Designing a minibinder for a ribosomal-protein-alanine N-acetyltransferase

The target is ribosomal-protein-alanine N-acetyltransferase from an Acidobacteriota bacterium.

Target sequence: MSNAVSLPPYVVEEARHDDVDALASLERRCYTHPWSVRGFREALRRGENGLVLVARAPAGADPERGILGYCVLETAADELHVHNLAVRPEYRGGGLGRRLLAIALTIGERRGARVALLEVRASNQPAIELYRSMGFAPVAVRRNYYSQPSEDALVLRKDGLGDAGNQP

Starting binder sequence: EDIYTDPEMEEASEEYRKLFRQYRKLLRKLRKAGKGSKDKAKLEKLVAKVRKKTLKAYDELWKRFRKFYYDDDQ

Folding the sequences together gives this model.
């Protein structure tokens, strides 16, 4: 029943520089080897080649600033790289990850990307199924890519960005 | 990459990518076709046919990948 999660009203928008501490805090809750505050600052500074998306609900004095989830993306040449995609644990299963990724893919297409690439822990079946459902296909395995614990990454690729009909 | 050292994986990936390219090419032609023309009707049928084949190839690619990567633990 934990998969039947209700989401509060939210908007998806670019992260602001004052979101960095909240993003780093959320990253520590979502990953065993999280990005630092410095990593998020650098992602925010990349300008036209990078973007941090946040899903934000109205929040008063929330230390996580109403952020329900986020996606870190980077464009380089004709590739979109999805570096991070995370949803707060209490909001998983409500479709937010799919929505964040869909918006990231649209932004990548607008910036000239023709393919999208990501890595995912081989054990992360929920994420793998999300990516499969969105047209990503396996193209490589990177042995012991992750640490804490050591684990293989699957490299997944989505072709056909920038053309009408991203997936058959 | 290691994934393409397996012949079945290489074959499945090539089939999917070939069909996907055909599907995208036909979609572009369909969008350029004149409204109500015989060419548009023919293209609609071809697009549907290749779409179905592409989705089958995609499912087969994932099935073979899961067998390749996860099923070695017998």
């Amino acid at each position: 029943m934990s998969n039947a999660v209700s989401l509060p009203p939210y908007v998806v928008e670019e992260a602001r520089h004052d979101d960095v501490d909240a993003l780093a805090s959320l990253e520590r809750r979502c990953y065993t080897h999280p990005w630092s505050v410095r990593g998020f600052r650098e992602a925010l500074r990349r300008g036209e080649n990078g973007l941090v998306l946040v899903a934000r609900a109205p929040a008063g004095a929330d230390p996580e600033r109403g952020i329900l989830g986020y996606c870190v993306l980077e464009t380089a040449a004709d590739e979109l790289h999805v570096h991070n995609l995370a949803v707060r644990p209490e909001y998983r299963g409500g479709g937010l990850g799919r929505r964040l990724l869909a918006i990231a893919l649209t932004i990548g297409e607008r910036r000239g990307a023709r393919v999208a690439l990501l890595e995912v822990r081989a054990s992360n079946q929920p994420a793998i199924e999300l990516y499969r459902s969105m047209g990503f296909a396996p193209v490589a395995v990177r042995r012991n890519y992750y640490s804490q614990p050591s684990e293989d990454a699957l490299v997944l690729r989505k072709d056909g960005l920038g053309d009408a009909g991203n997936q058959p | 990459e290691d994934i393409y050292t397996d012949p079945e994986m290489e074959e499945a990936s090539e089939e999917y990518r070939k069909l996907f390219r055909q599907y995208r090419k036909l979609l572009r032609k369909l969008r350029k076709a004149g409204k109500g023309s015989k060419d548009k009707a023919k293209l609609e049928k071809l697009v549907a046919k290749v779409r179905k084949k592409t989705l089958k190839a995609y499912d087969e690619l994932w099935k073979r990948f899961r067998k390749f990567y996860y099923d070695d633990d017998q």

None of these binders has been made or tested, so every structure and binding effect here is a prediction.

Q: What does F65I, in the binder's second helix, do to the starting design?

A: The design ranks far lower and is dropped. The binder's F65 rests against the target's P138, V141 and L154, whereas with I65 the binder cannot be placed reliably. Isoleucine is also hydrophobic, so this patch probably needs the size and flat shape of the ring.

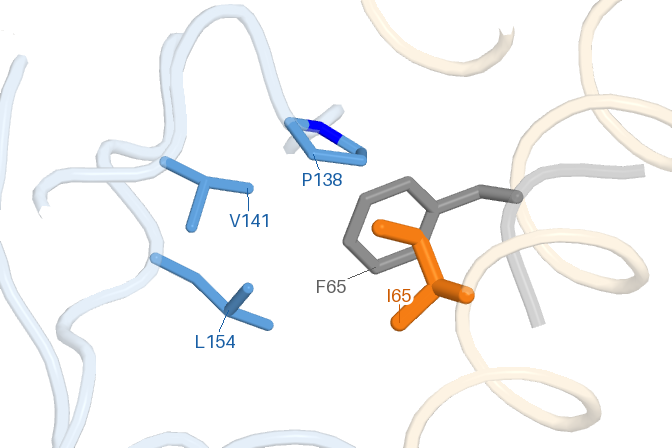
F65I is shown with the old side chain in gray, the new one in orange, and target residues P138, V141 and L154 in blue. Dashes in these pictures mark polar contacts in a single prediction; the discussion ignores those that don't recur across predictions.

Q: How does R31K, in the binder's first helix, fare?

A: It ranks about the same, and the starting design stays. The binder's R31 lies against the target's A164 and hydrogen bonds to its backbone. Lysine keeps the charge but makes no lasting contact, and a salt bridge from binder E1 to target R142 also disappears. Neither interaction seems essential.

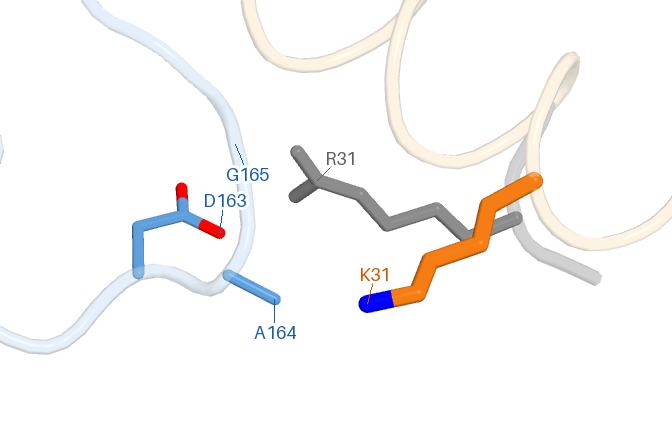
R31K is shown with target residues D163, A164 and G165.

Q: What happens when Y4F in the binder's strand, R17G in its first helix and W62D in its second are combined?

A: Computed binding goes down sharply, and the mutations are discarded. Beforehand, binder Y4 has no regular partner, and binder R17 sits near a like charge, target R157. Binder W62 nestles among the target's I128, R132, A137, P138 and L156 and hydrogen bonds to the backbone of F136. The mutant has no dependable placement. A small, charged aspartate in that largely nonpolar site is the likeliest cause, though glycine may also weaken the first helix.

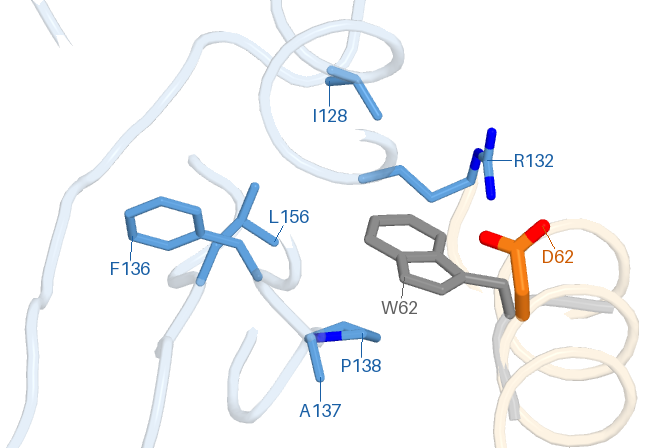
W62D is overlaid on the earlier pose, with target residues I128, R132, F136, A137, P138 and L156.

Q: Where does a design with Y16F, L27F and R31Q, all in the first helix, rank?

A: It ranks worse and is set aside. Binder position 16 loses a faint touch on target G135, and Q31 only grazes target A164, without arginine's hydrogen bond. Meanwhile, binder F27 meets target A164 and G165 more fully than leucine does, and binder Y23 also reaches G165. Since R31K gives up its contacts at no clear cost, these changes do not readily explain the decline.

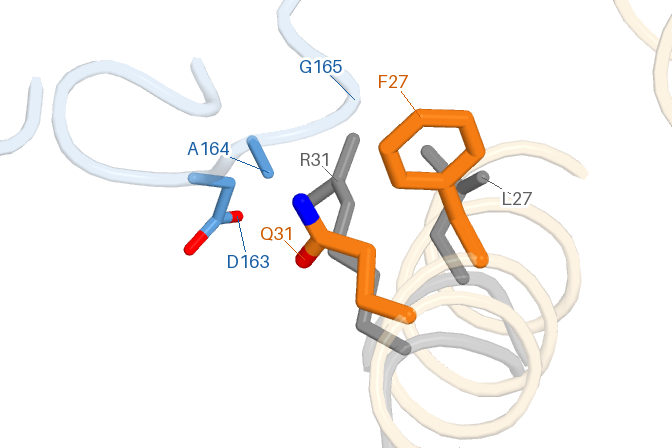
L27F and R31Q appear with target residues D163, A164 and G165.

Q: What is the effect of Y23D and R24E in the first helix, together with Y70L in the second?

A: They are predicted to diminish binding greatly, and none is kept. Binder Y23 rests on target P168, while D23 merely brushes target N166. R24E turns a salt bridge with target D163 into a meeting of negative charges, despite some packing there and on N166. Y70L removes hydrogen bonds to target Q125 and the backbone of A122. Each change could plausibly hurt, and their shares cannot be separated.

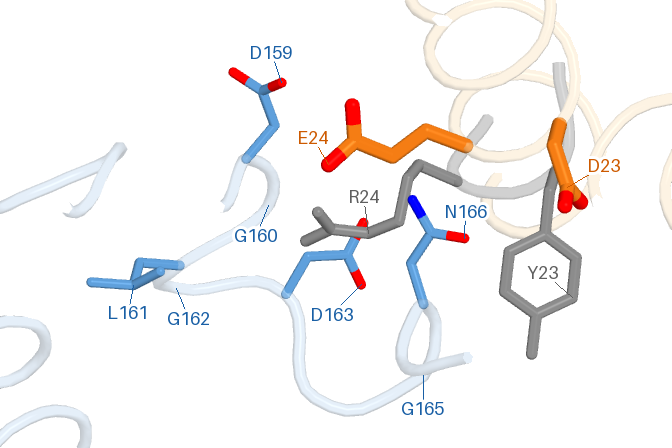
R24E and Y23D are shown with target residues including D159, D163, G165 and N166.

Q: Does I3L, in the binder's strand, change the ranking?

A: The ranking hardly moves, so I3 stays. Isoleucine just grazes target A140, whereas leucine lies against target P138, V139 and A140, and its backbone hydrogen bonds to that of V139. Elsewhere, binder L61 leaves target P138, and binder R24 approaches the positive target R114. The gains and losses may cancel.

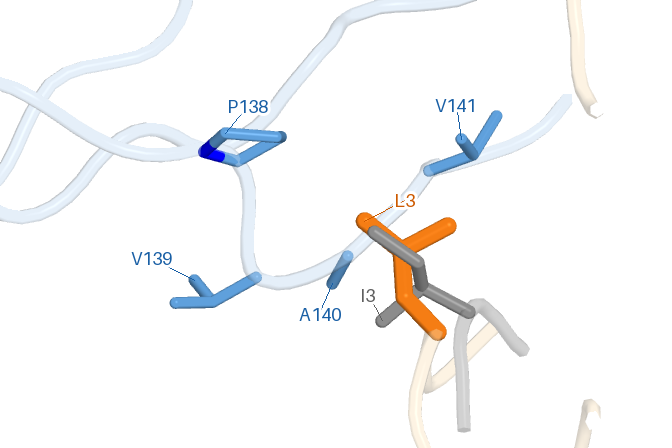
I3L is shown with target residues P138 through V141.

Q: How do I3E and Y4F in the strand fare alongside F65H in the second helix?

A: This design ranks far worse and is dropped. The binder adopts a different pose, in which its E3 bonds with target R38 and R41 and its F4 skims target E42 and R45. Its H65 hydrogen bonds to target R46 instead of covering P138, V141 and L154. Polar histidine probably suits that patch poorly, although the strand mutations may contribute.

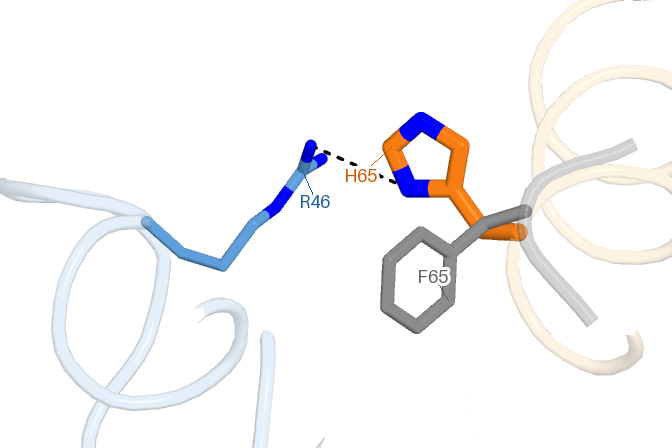
F65H is shown with target R46, with the two binders superimposed.

Q: What about F65M on its own?

A: Computed binding goes far down, and F65 stays. The pose shifts, leaving methionine against target R46 and off the hydrophobic patch. Binder R31 loses its hydrogen bond to target A164, and binder L55 and Y58 stop packing against target P168 and F136, respectively. A flexible nonpolar chain fares as badly as a branched one, which suggests that the phenyl ring helps seat the whole binder.

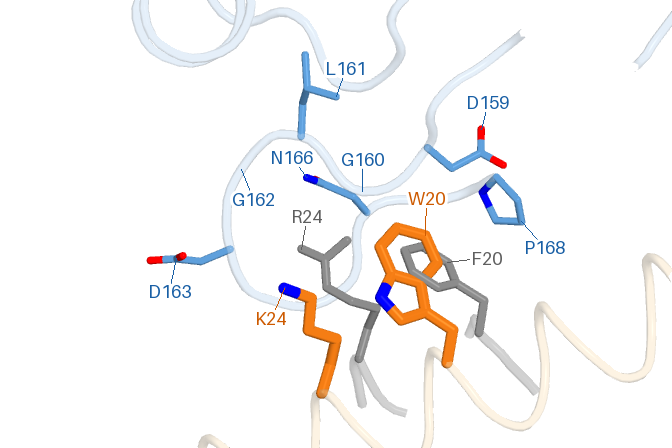
F65M is shown with target residues E42, R46 and E74, with the two binders superimposed.

Q: R51E reverses a charge in the second helix. What follows?

A: Predicted binding is essentially unchanged, and the mutation is not adopted. Binder R51 leans on P168, the target's last residue, while glutamate finds no steady partner. The arginine has no salt bridge with the target to lose, which may explain the tolerance.

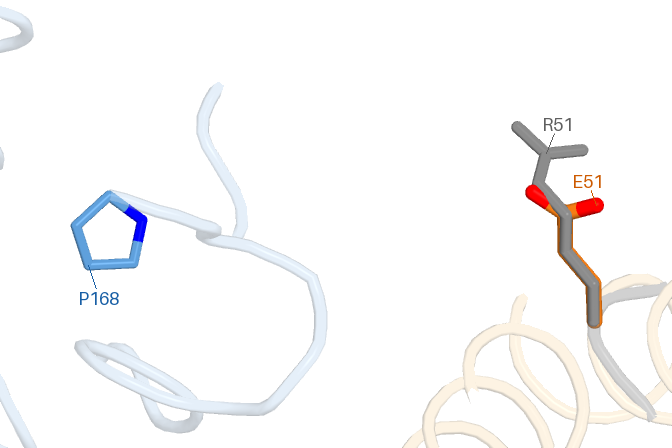
R51E appears with target P168.

Q: How does R17L in the first helix, with Y58H and R66W in the second, compare with the best design so far?

A: The two rank about level, so the starting design remains. R17L and R66W remove positive charges near target R157 and R132. Binder W66 trades a salt bridge with target E129 for packing against Q125, I128 and L154. Binder H58 still touches target R132 and G135 and bonds to the F136 backbone, but covers less than tyrosine.

Farther away, binder E1 swaps its salt bridge with target R142 for a backbone bond to V141, and binder D72 pairs with target R143. Binder R31 loses its hydrogen bond, and binder L61 leaves target P138. Helpful and harmful effects may be offsetting each other.

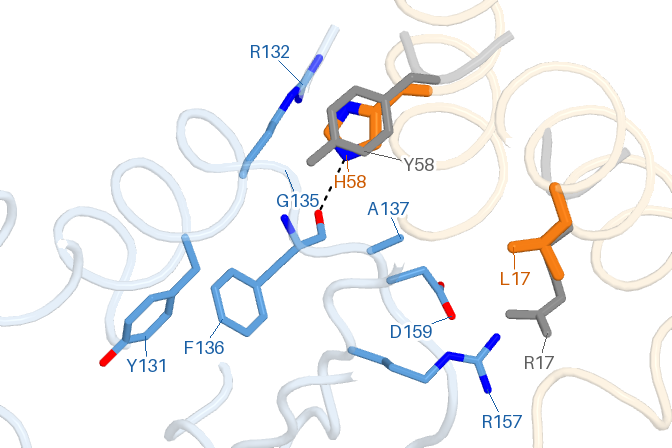
Y58H and R17L are shown with target residues including R132, G135, F136, R157 and D159.

Q: W62F exchanges one aromatic residue for another in the second helix. How does it rank?

A: It ranks far lower, and W62 is retained. With phenylalanine, the binder has no trustworthy position on the target. Tryptophan spans the site from target I128 to L156, and its ring NH can donate a hydrogen bond to the F136 backbone. Phenylalanine is smaller and lacks that donor, as does the aspartate tried earlier, so bulk, the hydrogen bond or both appear necessary.

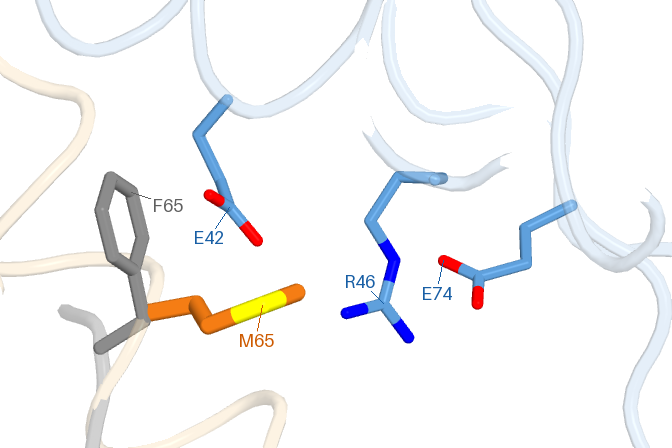
W62F is overlaid on the earlier pose, with target residues I128, R132, F136, A137, P138 and L156.

Q: What comes of Y4E in the strand, with L61V and F68W in the second helix?

A: Computed binding goes up, and this becomes the best design so far. Neither Y4 nor F68 of the binder has a steady partner beforehand. Now E4 pairs its backbone with target V141 and forms a salt bridge with target R143, while W68 rests on V141. Binder V61 keeps the contact with target P138, binder T5 reaches target A140, and binder M9 meets P138 and V139.

This closer fit along the target's strand apparently outweighs losing the salt bridges of binder R24 and R66 and the hydrogen bond of binder R31. No single mutation can be given the credit.

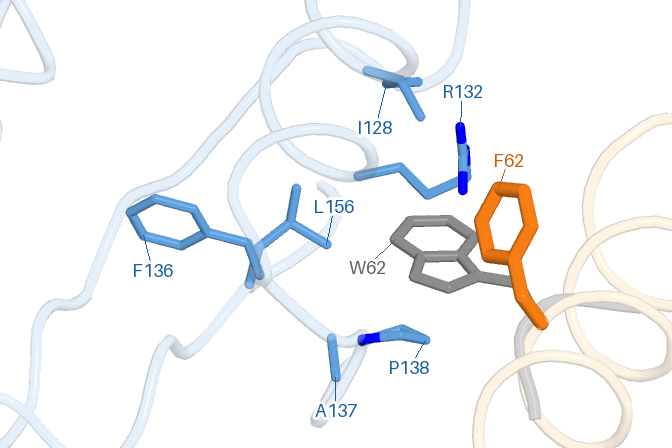
Y4E is shown with target residues V141 and R143, with the two binders superimposed.

Q: On this new background, what does Y58F in the second helix do?

A: It is predicted to boost binding and is carried forward. Binder F58 lacks tyrosine's hydrogen bonds to the backbone of target R132 and F136, but still lies against R132, G135, F136 and A137. Binder Y23 gains target Q167 and binder R28 gains a salt bridge to target D163, while binder R24 leaves target G160. Perhaps the hydroxyl's bonds do not repay the cost of taking it out of water, though the distant adjustments may also matter.

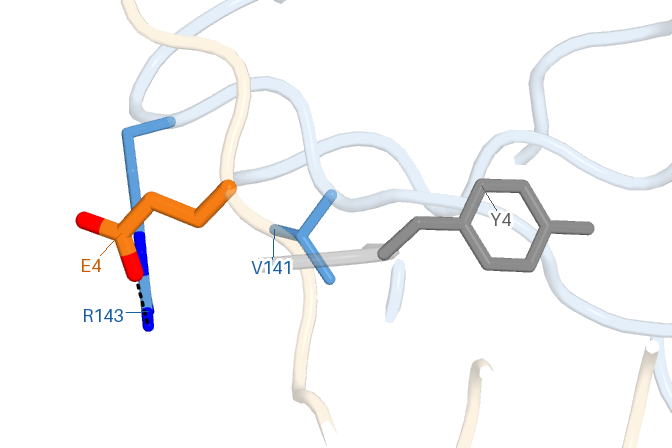
Y58F appears with target residues Y131, R132, G135, F136 and A137.

Q: How does R28L, in the first helix, affect the best design so far?

A: Computed binding holds about steady, and R28 stays. Leucine gives up the salt bridge to target D163 and makes no lasting contact in return. That charge pair, on a loop near the target's end, seems to add little.

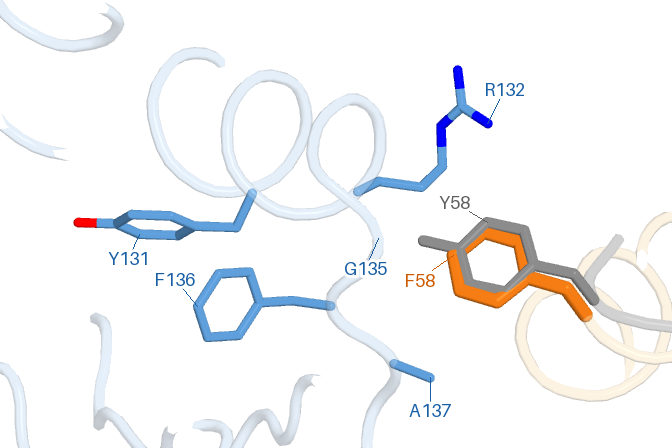
R28L is shown with target D163.

Q: What results from E4A in the strand, with F58L and F65V in the second helix?

A: The design ranks far worse and is discarded. No reliable pose emerges. Alanine cannot make binder E4's salt bridge to target R143, leucine removes the ring lying over target G135 and its neighbors, and valine offers much less surface to target P138, V141 and L154. Given the other replacements of F65, F65V is a strong suspect, but it is not isolated here.

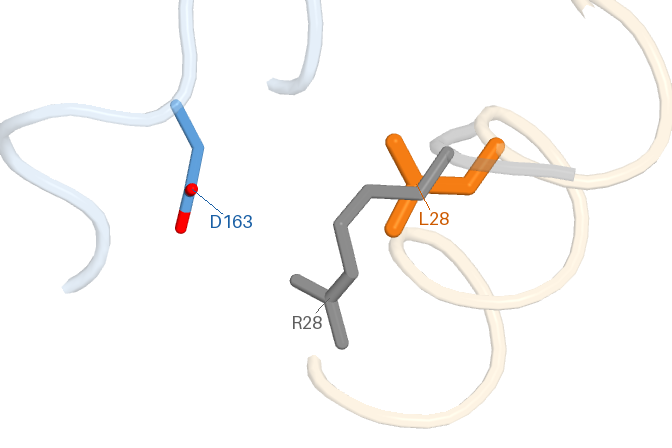
E4A is shown with target residues V141 and R143.



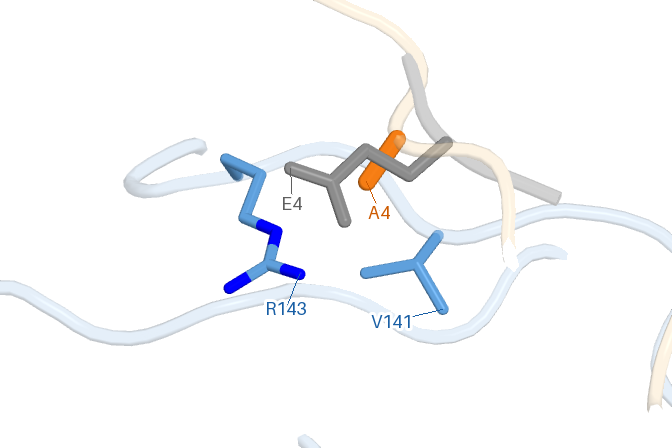
The best design overall carries Y4E, Y58F, L61V and F68W. It ranks higher than the start, and its interface is predicted with confidence.

Final binder sequence: EDIETDPEMEEASEEYRKLFRQYRKLLRKLRKAGKGSKDKAKLEKLVAKVRKKTLKAFDEVWKRFRKWYYDDDQ

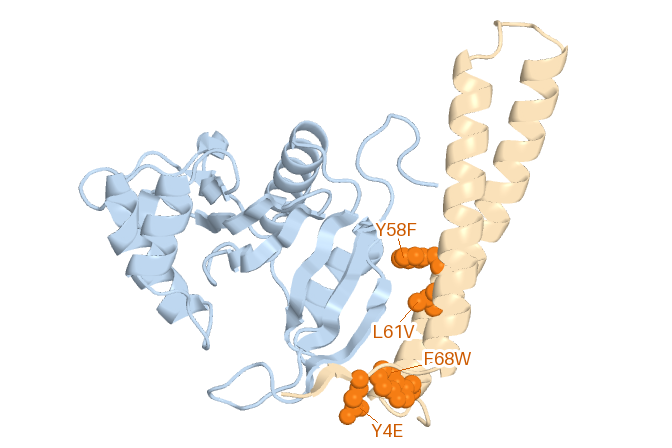
The whole final complex is shown with the target in pale blue, the binder in pale orange, and the side chains that differ from the start as orange spheres.

Against this target, the predictions favor an aromatic face on the binder's second helix. The clearest needs are tryptophan at 62, for the site around target I128, F136 and L156, and phenylalanine at 65, for target P138, V141 and L154. At binder position 58, phenylalanine is preferred to tyrosine. Binder Y69 and Y70 add hydrogen bonds to target D152, A122 and Q125, though neither is tested alone. The predictions also favor following the target's strand from P138 to R143, with binder E4, V61 and W68 supported as a set.

The binder's R28, R31 and R51, which reach the target's tail, can each be replaced with little computed effect, although the combined mutations involving positions 16 to 27 on that side can be costly. Above all, the predictions argue against smaller or more polar side chains at 62 and 65, even substitutions that look conservative.